The target is an AB hydrolase-1 domain-containing protein from Kordiimonas sediminis, and the sequence shown may be a single domain of it.

Target sequence: MGGHSLGGHLSSVFSALFPEKIDGIVHIACSFPFKGAYPGRTGRQIGLLCNLIPLFGLFWGYYPGKLVGFGGNEYLGVMQDWRMWARSGCFDTADFKDINQKMSNFTGQVVSIRMDQDDYATDQGLELAVSGFTAAKVDRVQLTEEHQGKYLGHFNWAKKPKGVAQSISDWISKTGEEQG

The site is a largely helical, hydrophobic stretch of the target, made up of L48, L49, L52, P54, L55, F56, L58, F59, W60, L67 and V68, with G69 and F70 in an adjoining loop. Its polar residues are R41, R44, Q45, N51 and R83. The binder is a 74-residue minibinder with four helices.

Starting design: ESLEEEFISAMRRLMEAMENGGGIDRDTVRSVAEVFTGDFDSDELFEAIKQIKDEERRRLLAKVFLEFMRFVFD

Predicted structure:
Amino acid sequence: MGGHSLGGHLSSVFSALFPEKIDGIVHIACSFPFKGAYPGRTGRQIGLLCNLIPLFGLFWGYYPGKLVGFGGNEYLGVMQDWRMWARSGCFDTADFKDINQKMSNFTGQVVSIRMDQDDYATDQGLELAVSGFTAAKVDRVQLTEEHQGKYLGHFNWAKKPKGVAQSISDWISKTGEEQG
Amino acid sequence: ESLEEEFISAMRRLMEAMENGGGIDRDTVRSVAEVFTGDFDSDELFEAIKQIKDEERRRLLAKVFLEFMRFVFD
């Protein structure tokens, strides 16, 4: 299971709730959106979006991220969970609590694939996304120009995702052996 | 004074900047963003804006709000 950014965080919540149903998690550019992990402009952008999410619900009934130019189109409930994460620094959602603690029940494998020019990533945000996986094997892969050329950003990596695809393939081959 | 009045005043400033200058400048965006980056109850703002009944006014506010957010994430 896995995803890009928000989708990766949702996969982490799923693994905390149903650790027996999946063996592995792929994070692509998954820096946790806690606003305190982002000094400067990015933290202000996160805070502003958190404060104004209800207006997107009022005007459109969903978050029109493609029109905004930040993220994809998302159901409002998903954006409300994102808002809770951004304010608290924890994975709890409206419906599910103690998620960070429950992440320790996942004993499988996680790969955190990170883009070298991701403006929406910090070391703290990247570690917050995986720190709850205390019983899993967590691999951290930093992609550089050698792997992705100039497509090393939070969103534009997908235009030519060769390095990301290779990292996933390598990780699958590697994780075929358990350490005993 | 009220969050509704602040929101409408902020959107009016953005709309006027769009009409007069042919676009929104960075200083105007920053000024409006500062109104909403503080610690406030966004559910209270939602309830206040919900009371705006004029459909044409609501559509205009939505358009200005979208352009503001696009500028924030430029």
């Amino acid at each position: 299971m896995g995803g890009h950014s928000l989708g990766g965080h949702l996969s982490s919540v799923f693994s905390a709730l149903f650790p027996e149903k999946i063996d592995g998690i792929v994070h692509i550019a998954c820096s946790f959106p806690f606003k305190g992990a982002y000094p400067g402009r990015t933290g202000r952008q996160i805070g502003l979006l958190c404060n104004l999410i209800p207006l997107f619900g009022l005007f459109w009934g969903y978050y029109p991220g493609k029109l905004v130019g930040f993220g994809g189109n998302e159901y409002l409930g998903v954006m409300q969970d994102w808002r809770m994460w951004a304010r608290s620094g924890c994975f709890d959602t409206a419906d599910f609590k103690d998620i960070n603690q429950k992440m320790s029940n996942f004993t499988g494998q996680v790969v955190s694939i990170r883009m070298d020019q991701d403006d929406y990533a910090t070391d703290q945000g990247l570690e917050l996304a995986v720190s709850g996986f205390t019983a899993a094997k967590v691999d951290r892969v930093q992609l550089t120009e050698e792997h992705q050329g100039k497509y090393l950003g939070h969103f534009n990596w997908a235009k030519k995702p060769k390095g990301v695809a290779q990292s996933i393939s390598d990780w699958i081959s590697k994780t075929g052996e358990e350490q005993g | 004074e009220s969050l509704e009045e602040e929101f409408i005043s902020a959107m009016r400033r953005l709309m006027e900047a769009m009409e007069n200058g042919g676009g929104i400048d960075r200083d105007t965006v920053r000024s409006v963003a500062e109104v909403f980056t503080g610690d406030f109850d966004s559910d209270e703002l939602f309830e206040a804006i919900k009371q705006i009944k004029d459909e044409e006014r609501r559509r205009l506010l939505a358009k200005v709000f979208l352009e503001f957010m696009r500028f924030v994430f430029d």

All structures and effects on binding described here come from computer modelling, not from experiment. Each mutant is built on the best design so far and compared with it.

## Mutant 1: F46V

F46V, in the binder's third helix, is predicted to strengthen binding. The phenylalanine lies against target P54 and L58, and the smaller valine keeps both while also reaching L55. Nearby, binder K50 comes to rest on target L58, although binder S42 gives up its hydrogen bond to target R83 and its contact with N51, and binder T37 leaves target L48. A compact hydrophobic side chain may let this helix settle more closely against the target than a ring does. F46V is carried forward.

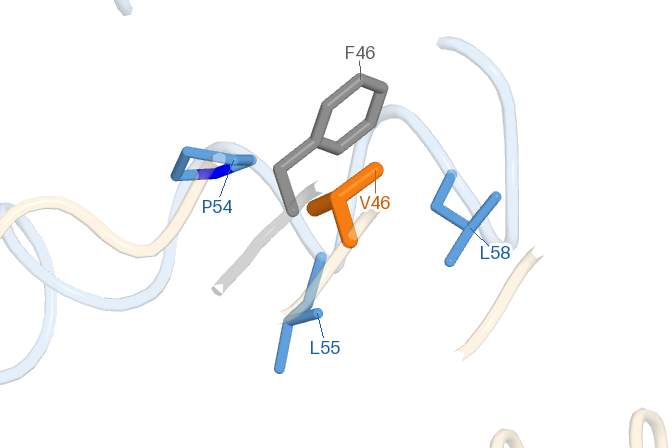
F46V beside target P54, L55 and L58, with the old side chain in gray, the new one in orange and the target's residues in blue. Only one of the repeated predictions is pictured each time, with dashes for its possible hydrogen bonds; the text follows the consensus of the predictions, so the two can differ.

## Mutant 2: D74N

Changing the binder's last residue with D74N leaves predicted binding about the same. The aspartate forms a hydrogen bond through its backbone to target R41, whereas the asparagine bonds to the backbone of target V68. An unfavorable approach between binder R26 and target R41, both positive, also disappears. The terminus seems able to trade polar partners without needing a charged side chain. With no clear gain, D74 stays.

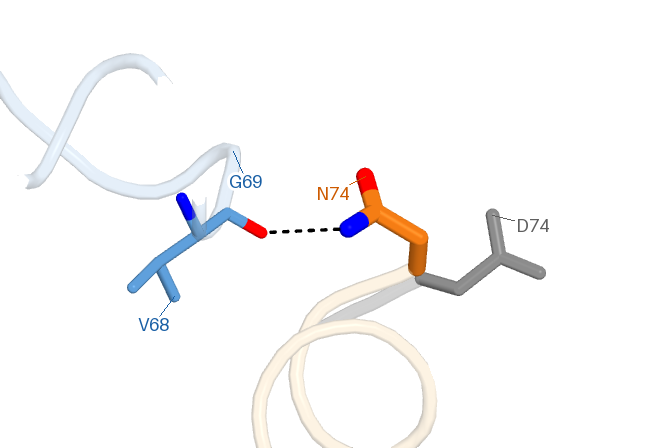
D74N shown with target V68 and G69.

## Mutant 3: M69V

M69V, in the fourth helix, gives a much poorer predicted binder. Methionine reaches target L49 and F56, but valine touches only F56. Binder F7 and F68 also lose their contacts with target L55 and L48, which binder F36 and T37 respectively take up. Valine is short and branches next to the backbone, so it probably cannot fill the space that the long, flexible methionine occupies. M69 is kept.

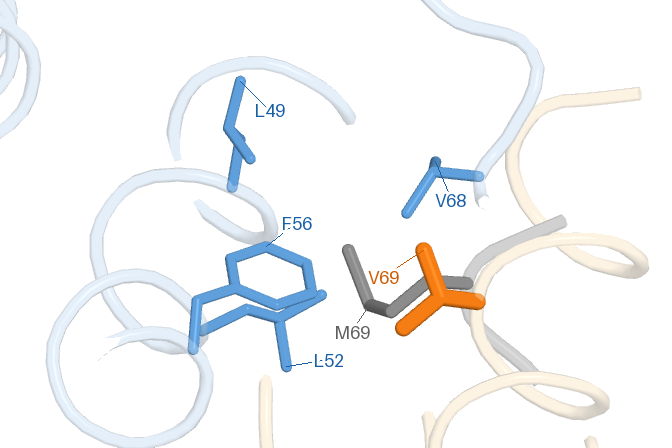
M69V among target L49, L52, F56 and V68.

## Mutant 4: F73M

F73M is predicted to weaken binding sharply. Near the end of the binder's fourth helix, the phenylalanine sits against target Q45, L49 and F70. With methionine there, the model cannot place the binder reliably, so there are no new contacts to compare. Both side chains are hydrophobic, which suggests that the broad, rigid ring is what suits this spot. F73 remains.

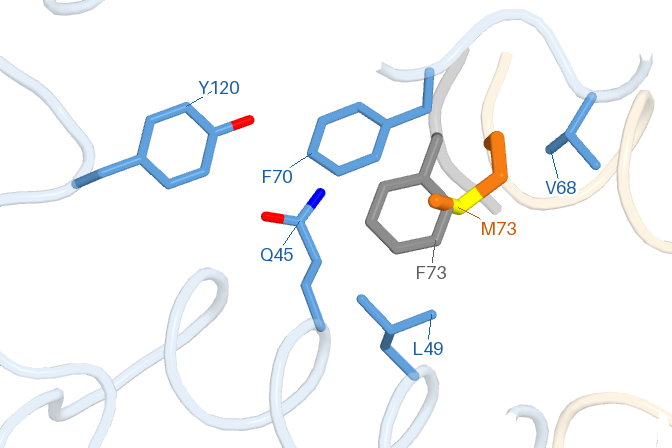
F73M with target Q45, L49, V68, F70 and Y120.

## Mutant 5: L45D

In the third helix, L45D is predicted to be very harmful. The leucine makes a hydrophobic contact with target L55, and the aspartate mutant has no dependable bound arrangement. A carboxylate is costly to shield from water beside a leucine, and aspartate is also a poor helix former, so either effect could contribute. The binder keeps L45.

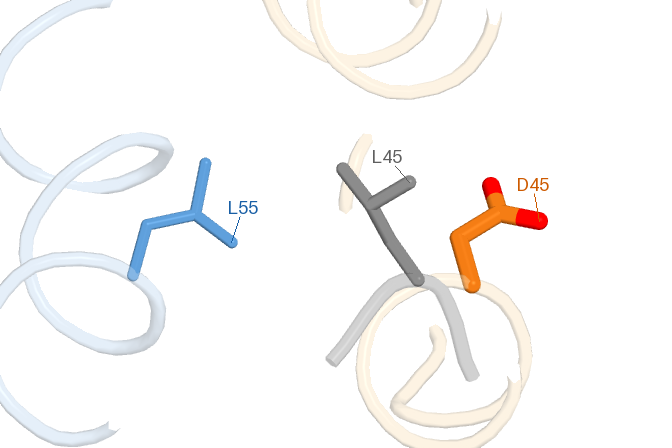
L45D next to target L55.

## Mutant 6: F65M

Predicted binding weakens with F65M. This fourth-helix phenylalanine sits in the middle of the site, among target L52, L55, F56, F59 and W60. Methionine retains the others but misses L52, and binder F36 loses L52 as well. New contacts from binder T37, A62 and M69, to target R44, W60 and L48 respectively, do not make up the difference. The ring likely fills this aromatic-rich hollow better than a slender chain can, and F65 stays.

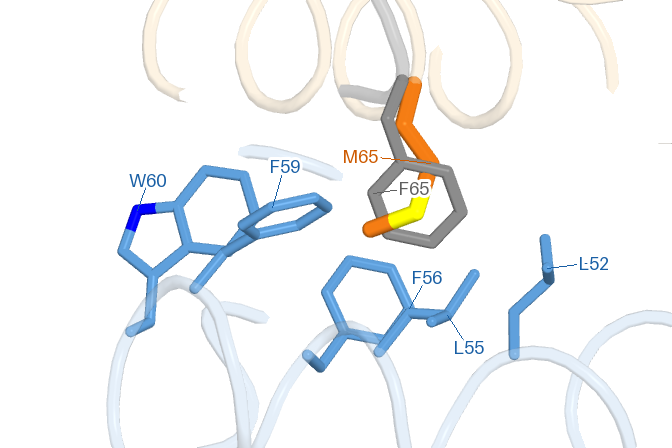
F65M surrounded by target L52, L55, F56, F59 and W60.

## Mutant 7: R58Q

R58Q, early in the fourth helix, is predicted to be harmless but brings no gain. The arginine only grazes target L58 and F59, and the glutamine just brushes F59. Elsewhere, binder A33 replaces F68 against target L48, and binder V72 gains side-chain contact with target Q45. Binder position 58 lies at the fringe of the interface, where its charge appears to matter little. The best design so far is unchanged.

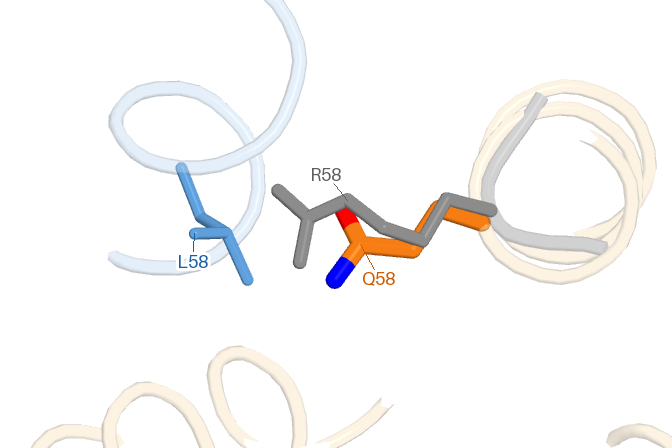
R58Q near target L58.

## Mutant 8: R70E

The charge reversal R70E makes a far poorer predicted binder. From the fourth helix, the arginine forms a hydrogen bond to the backbone of target L67 and lies along V68. The model finds no convincing complex for the glutamate mutant. Arginine can donate a hydrogen bond to a backbone carbonyl, while the shorter, negative glutamate cannot, a plausible reason for the loss. R70 is retained.

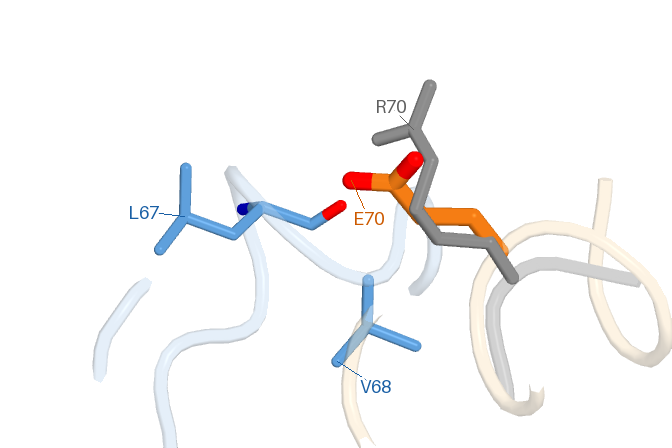
R70E by target L67 and V68, with the mutant laid onto the earlier design's pose.

## Mutant 9: L66V

L66V is predicted to do serious harm to binding. The leucine, also in the fourth helix, fits against target W60, L67 and V68. With valine, the binder's position on the target becomes uncertain. Valine is still hydrophobic, but it is one carbon shorter and less at home in a helix, so reach and shape probably count here. L66 stays in place.

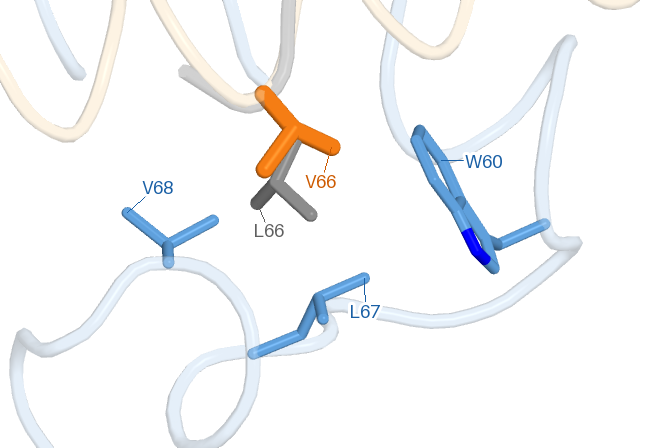
L66V facing target W60, L67 and V68.

## Mutant 10: F7A

F7A, in the first helix, is predicted to strengthen binding greatly. The phenylalanine touches target L55, while the alanine has no lasting contact with the target. Other binder residues adjust: F36 and T37 gain target L48, I49 gains L55, and V46 lets go of L55 and L58. Binder R26 also no longer sits near the like charge of target R41. Removing the ring may let the second and third helices seat better, though the contacts alone do not account for so large a gain. F7A joins F46V in the best design so far.

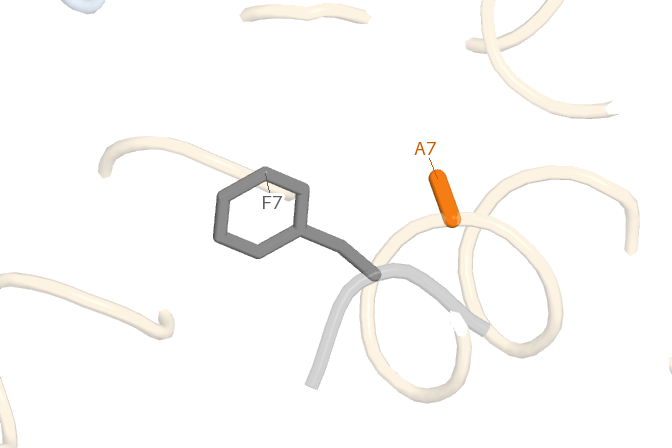
F7A, with the old binder laid onto the new pose and no target residue close enough to be drawn.

## Mutant 11: D74Y

At the C-terminus, D74Y is predicted to weaken binding severely. The aspartate's backbone bonds to target R41, and the tyrosine mutant yields no trustworthy placement. Since asparagine is tolerated here in mutant 2, the loss of charge is unlikely to be the whole cause. The terminus may accommodate a small polar residue but not a bulky aromatic one. D74 is kept.

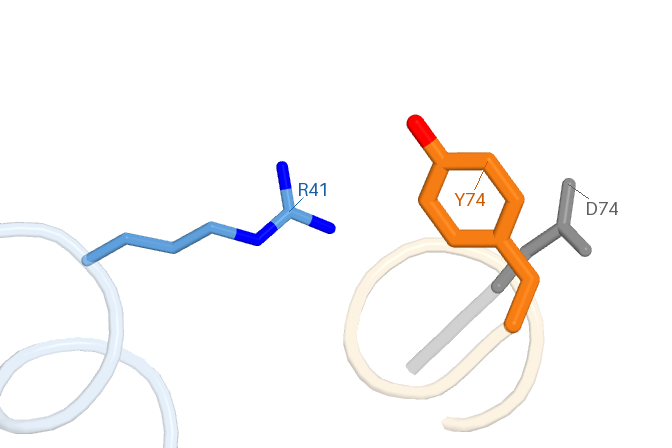
D74Y alongside target R41.

## Mutant 12: F65M

F65M, now in the design carrying F7A, gives a much poorer predicted binder. As in mutant 6, methionine holds target L55, F56, F59 and W60 but loses L52. Binder F68 and M69 move onto L52 and binder A62 gains W60, while binder F73 slips off target L49. The same lost contact in both backgrounds supports the idea that the ring is needed to span this hollow. F65 remains.

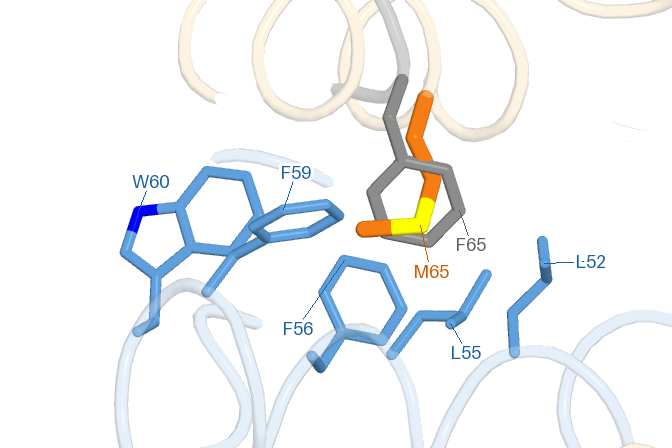
F65M in the design carrying F7A, with target L52, L55, F56, F59 and W60.

## Mutant 13: L61V

Shortening a fourth-helix leucine with L61V is predicted to be strongly harmful. The leucine rests on target F59, and the valine mutant cannot be positioned with confidence. So modest a contact hardly explains the size of the loss. Valine may fall short of F59, or it may disturb the binder's own helix. L61 is retained.

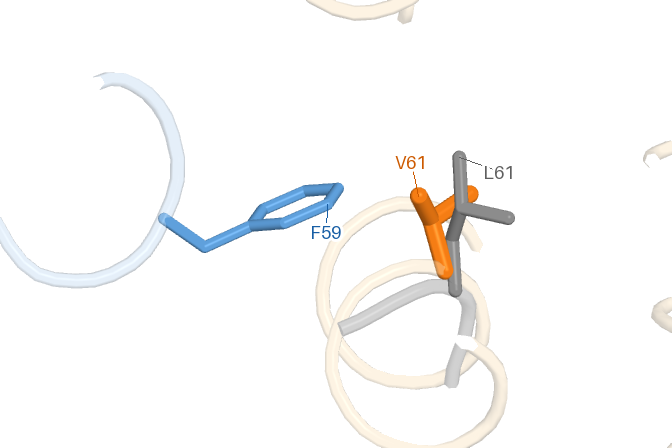
L61V near target F59, with the mutant laid onto the earlier design's pose.

## Mutant 14: A62R

A62R makes no clear difference to predicted binding. The alanine, in the fourth helix, touches target F59, and the arginine keeps that contact and extends to W60. Arginine's long chain can lie along aromatic rings with its charge left in water, which may be why it fits. The added contact brings no evident benefit, so A62 stays.

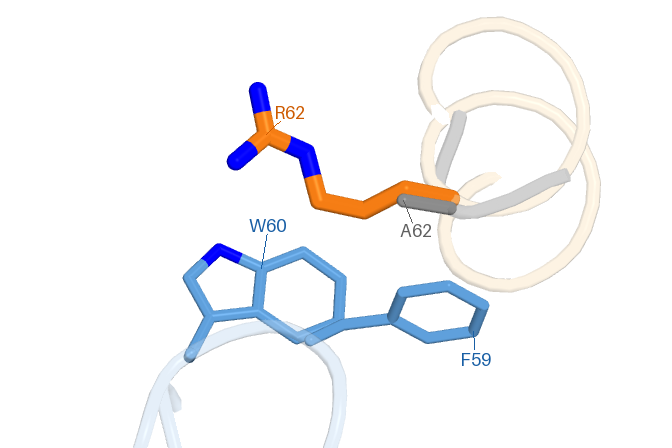
A62R against target F59 and W60.

## Mutant 15: M69V

With F7A present, M69V is predicted to weaken binding greatly. Here methionine touches target L48, F56 and V68, and valine again keeps only F56. The contacts that appear with F7A are also lost: binder F36 and T37 leave target L48, and binder I49 leaves L55. A new salt bridge between binder D43 and target R83, along with contacts from binder F36 and S42 to target L55 and N51, does not compensate. As in mutant 3, valine seems too short, and M69 is kept.

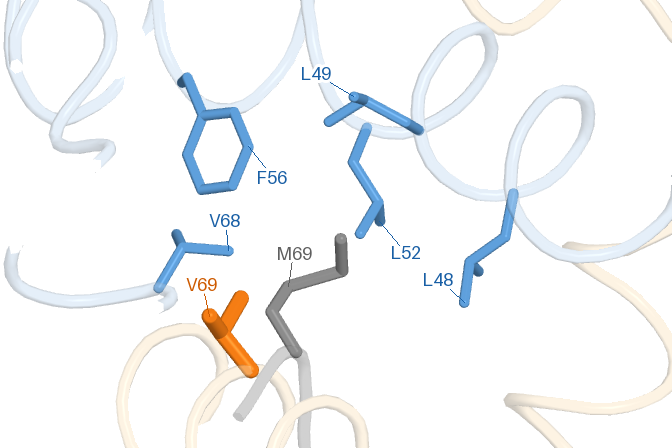
M69V in the design carrying F7A, with target L48, L49, L52, F56 and V68.

## The resulting design

The best design overall is F7A+F46V, a far better predicted binder than the starting design, with a confidently modelled interface.

Final sequence: ESLEEEAISAMRRLMEAMENGGGIDRDTVRSVAEVFTGDFDSDELVEAIKQIKDEERRRLLAKVFLEFMRFVFD

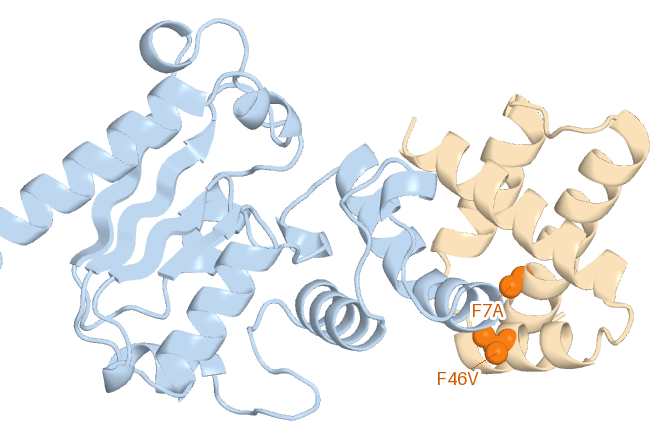
The whole final complex, with the target in pale blue, the binder in pale orange and the side chains that differ from the start as orange spheres.

## What this target wants from a binder

The predictions favor a closely fitted hydrophobic face on the binder's fourth helix. That means aromatic rings at F65, in the hollow between target L52 and W60, and at F73, against target Q45, L49 and F70. It also means leucines at 61 and 66 and a long methionine at 69. Arginine at 70 adds a hydrogen bond to the target's backbone at L67.

On the third helix, the predictions favor leucine at binder position 45 against target L55, and a compact valine at 46 against target P54. Alanine is preferred to phenylalanine at binder position 7, even though it gives up a contact. The backbone of binder F36 and G38 bonds to target N51 in both the starting and final models, but no mutant tests its importance. There is some freedom in the binder at 58 (arginine or glutamine), 62 (alanine or arginine) and 74 (aspartate or asparagine).

The binder substitutions predicted to be harmful, and so best avoided, are valine at 61, 66 or 69, methionine in place of the rings at 65 or 73, a negative charge at 45 or 70, and a bulky tyrosine at the C-terminus.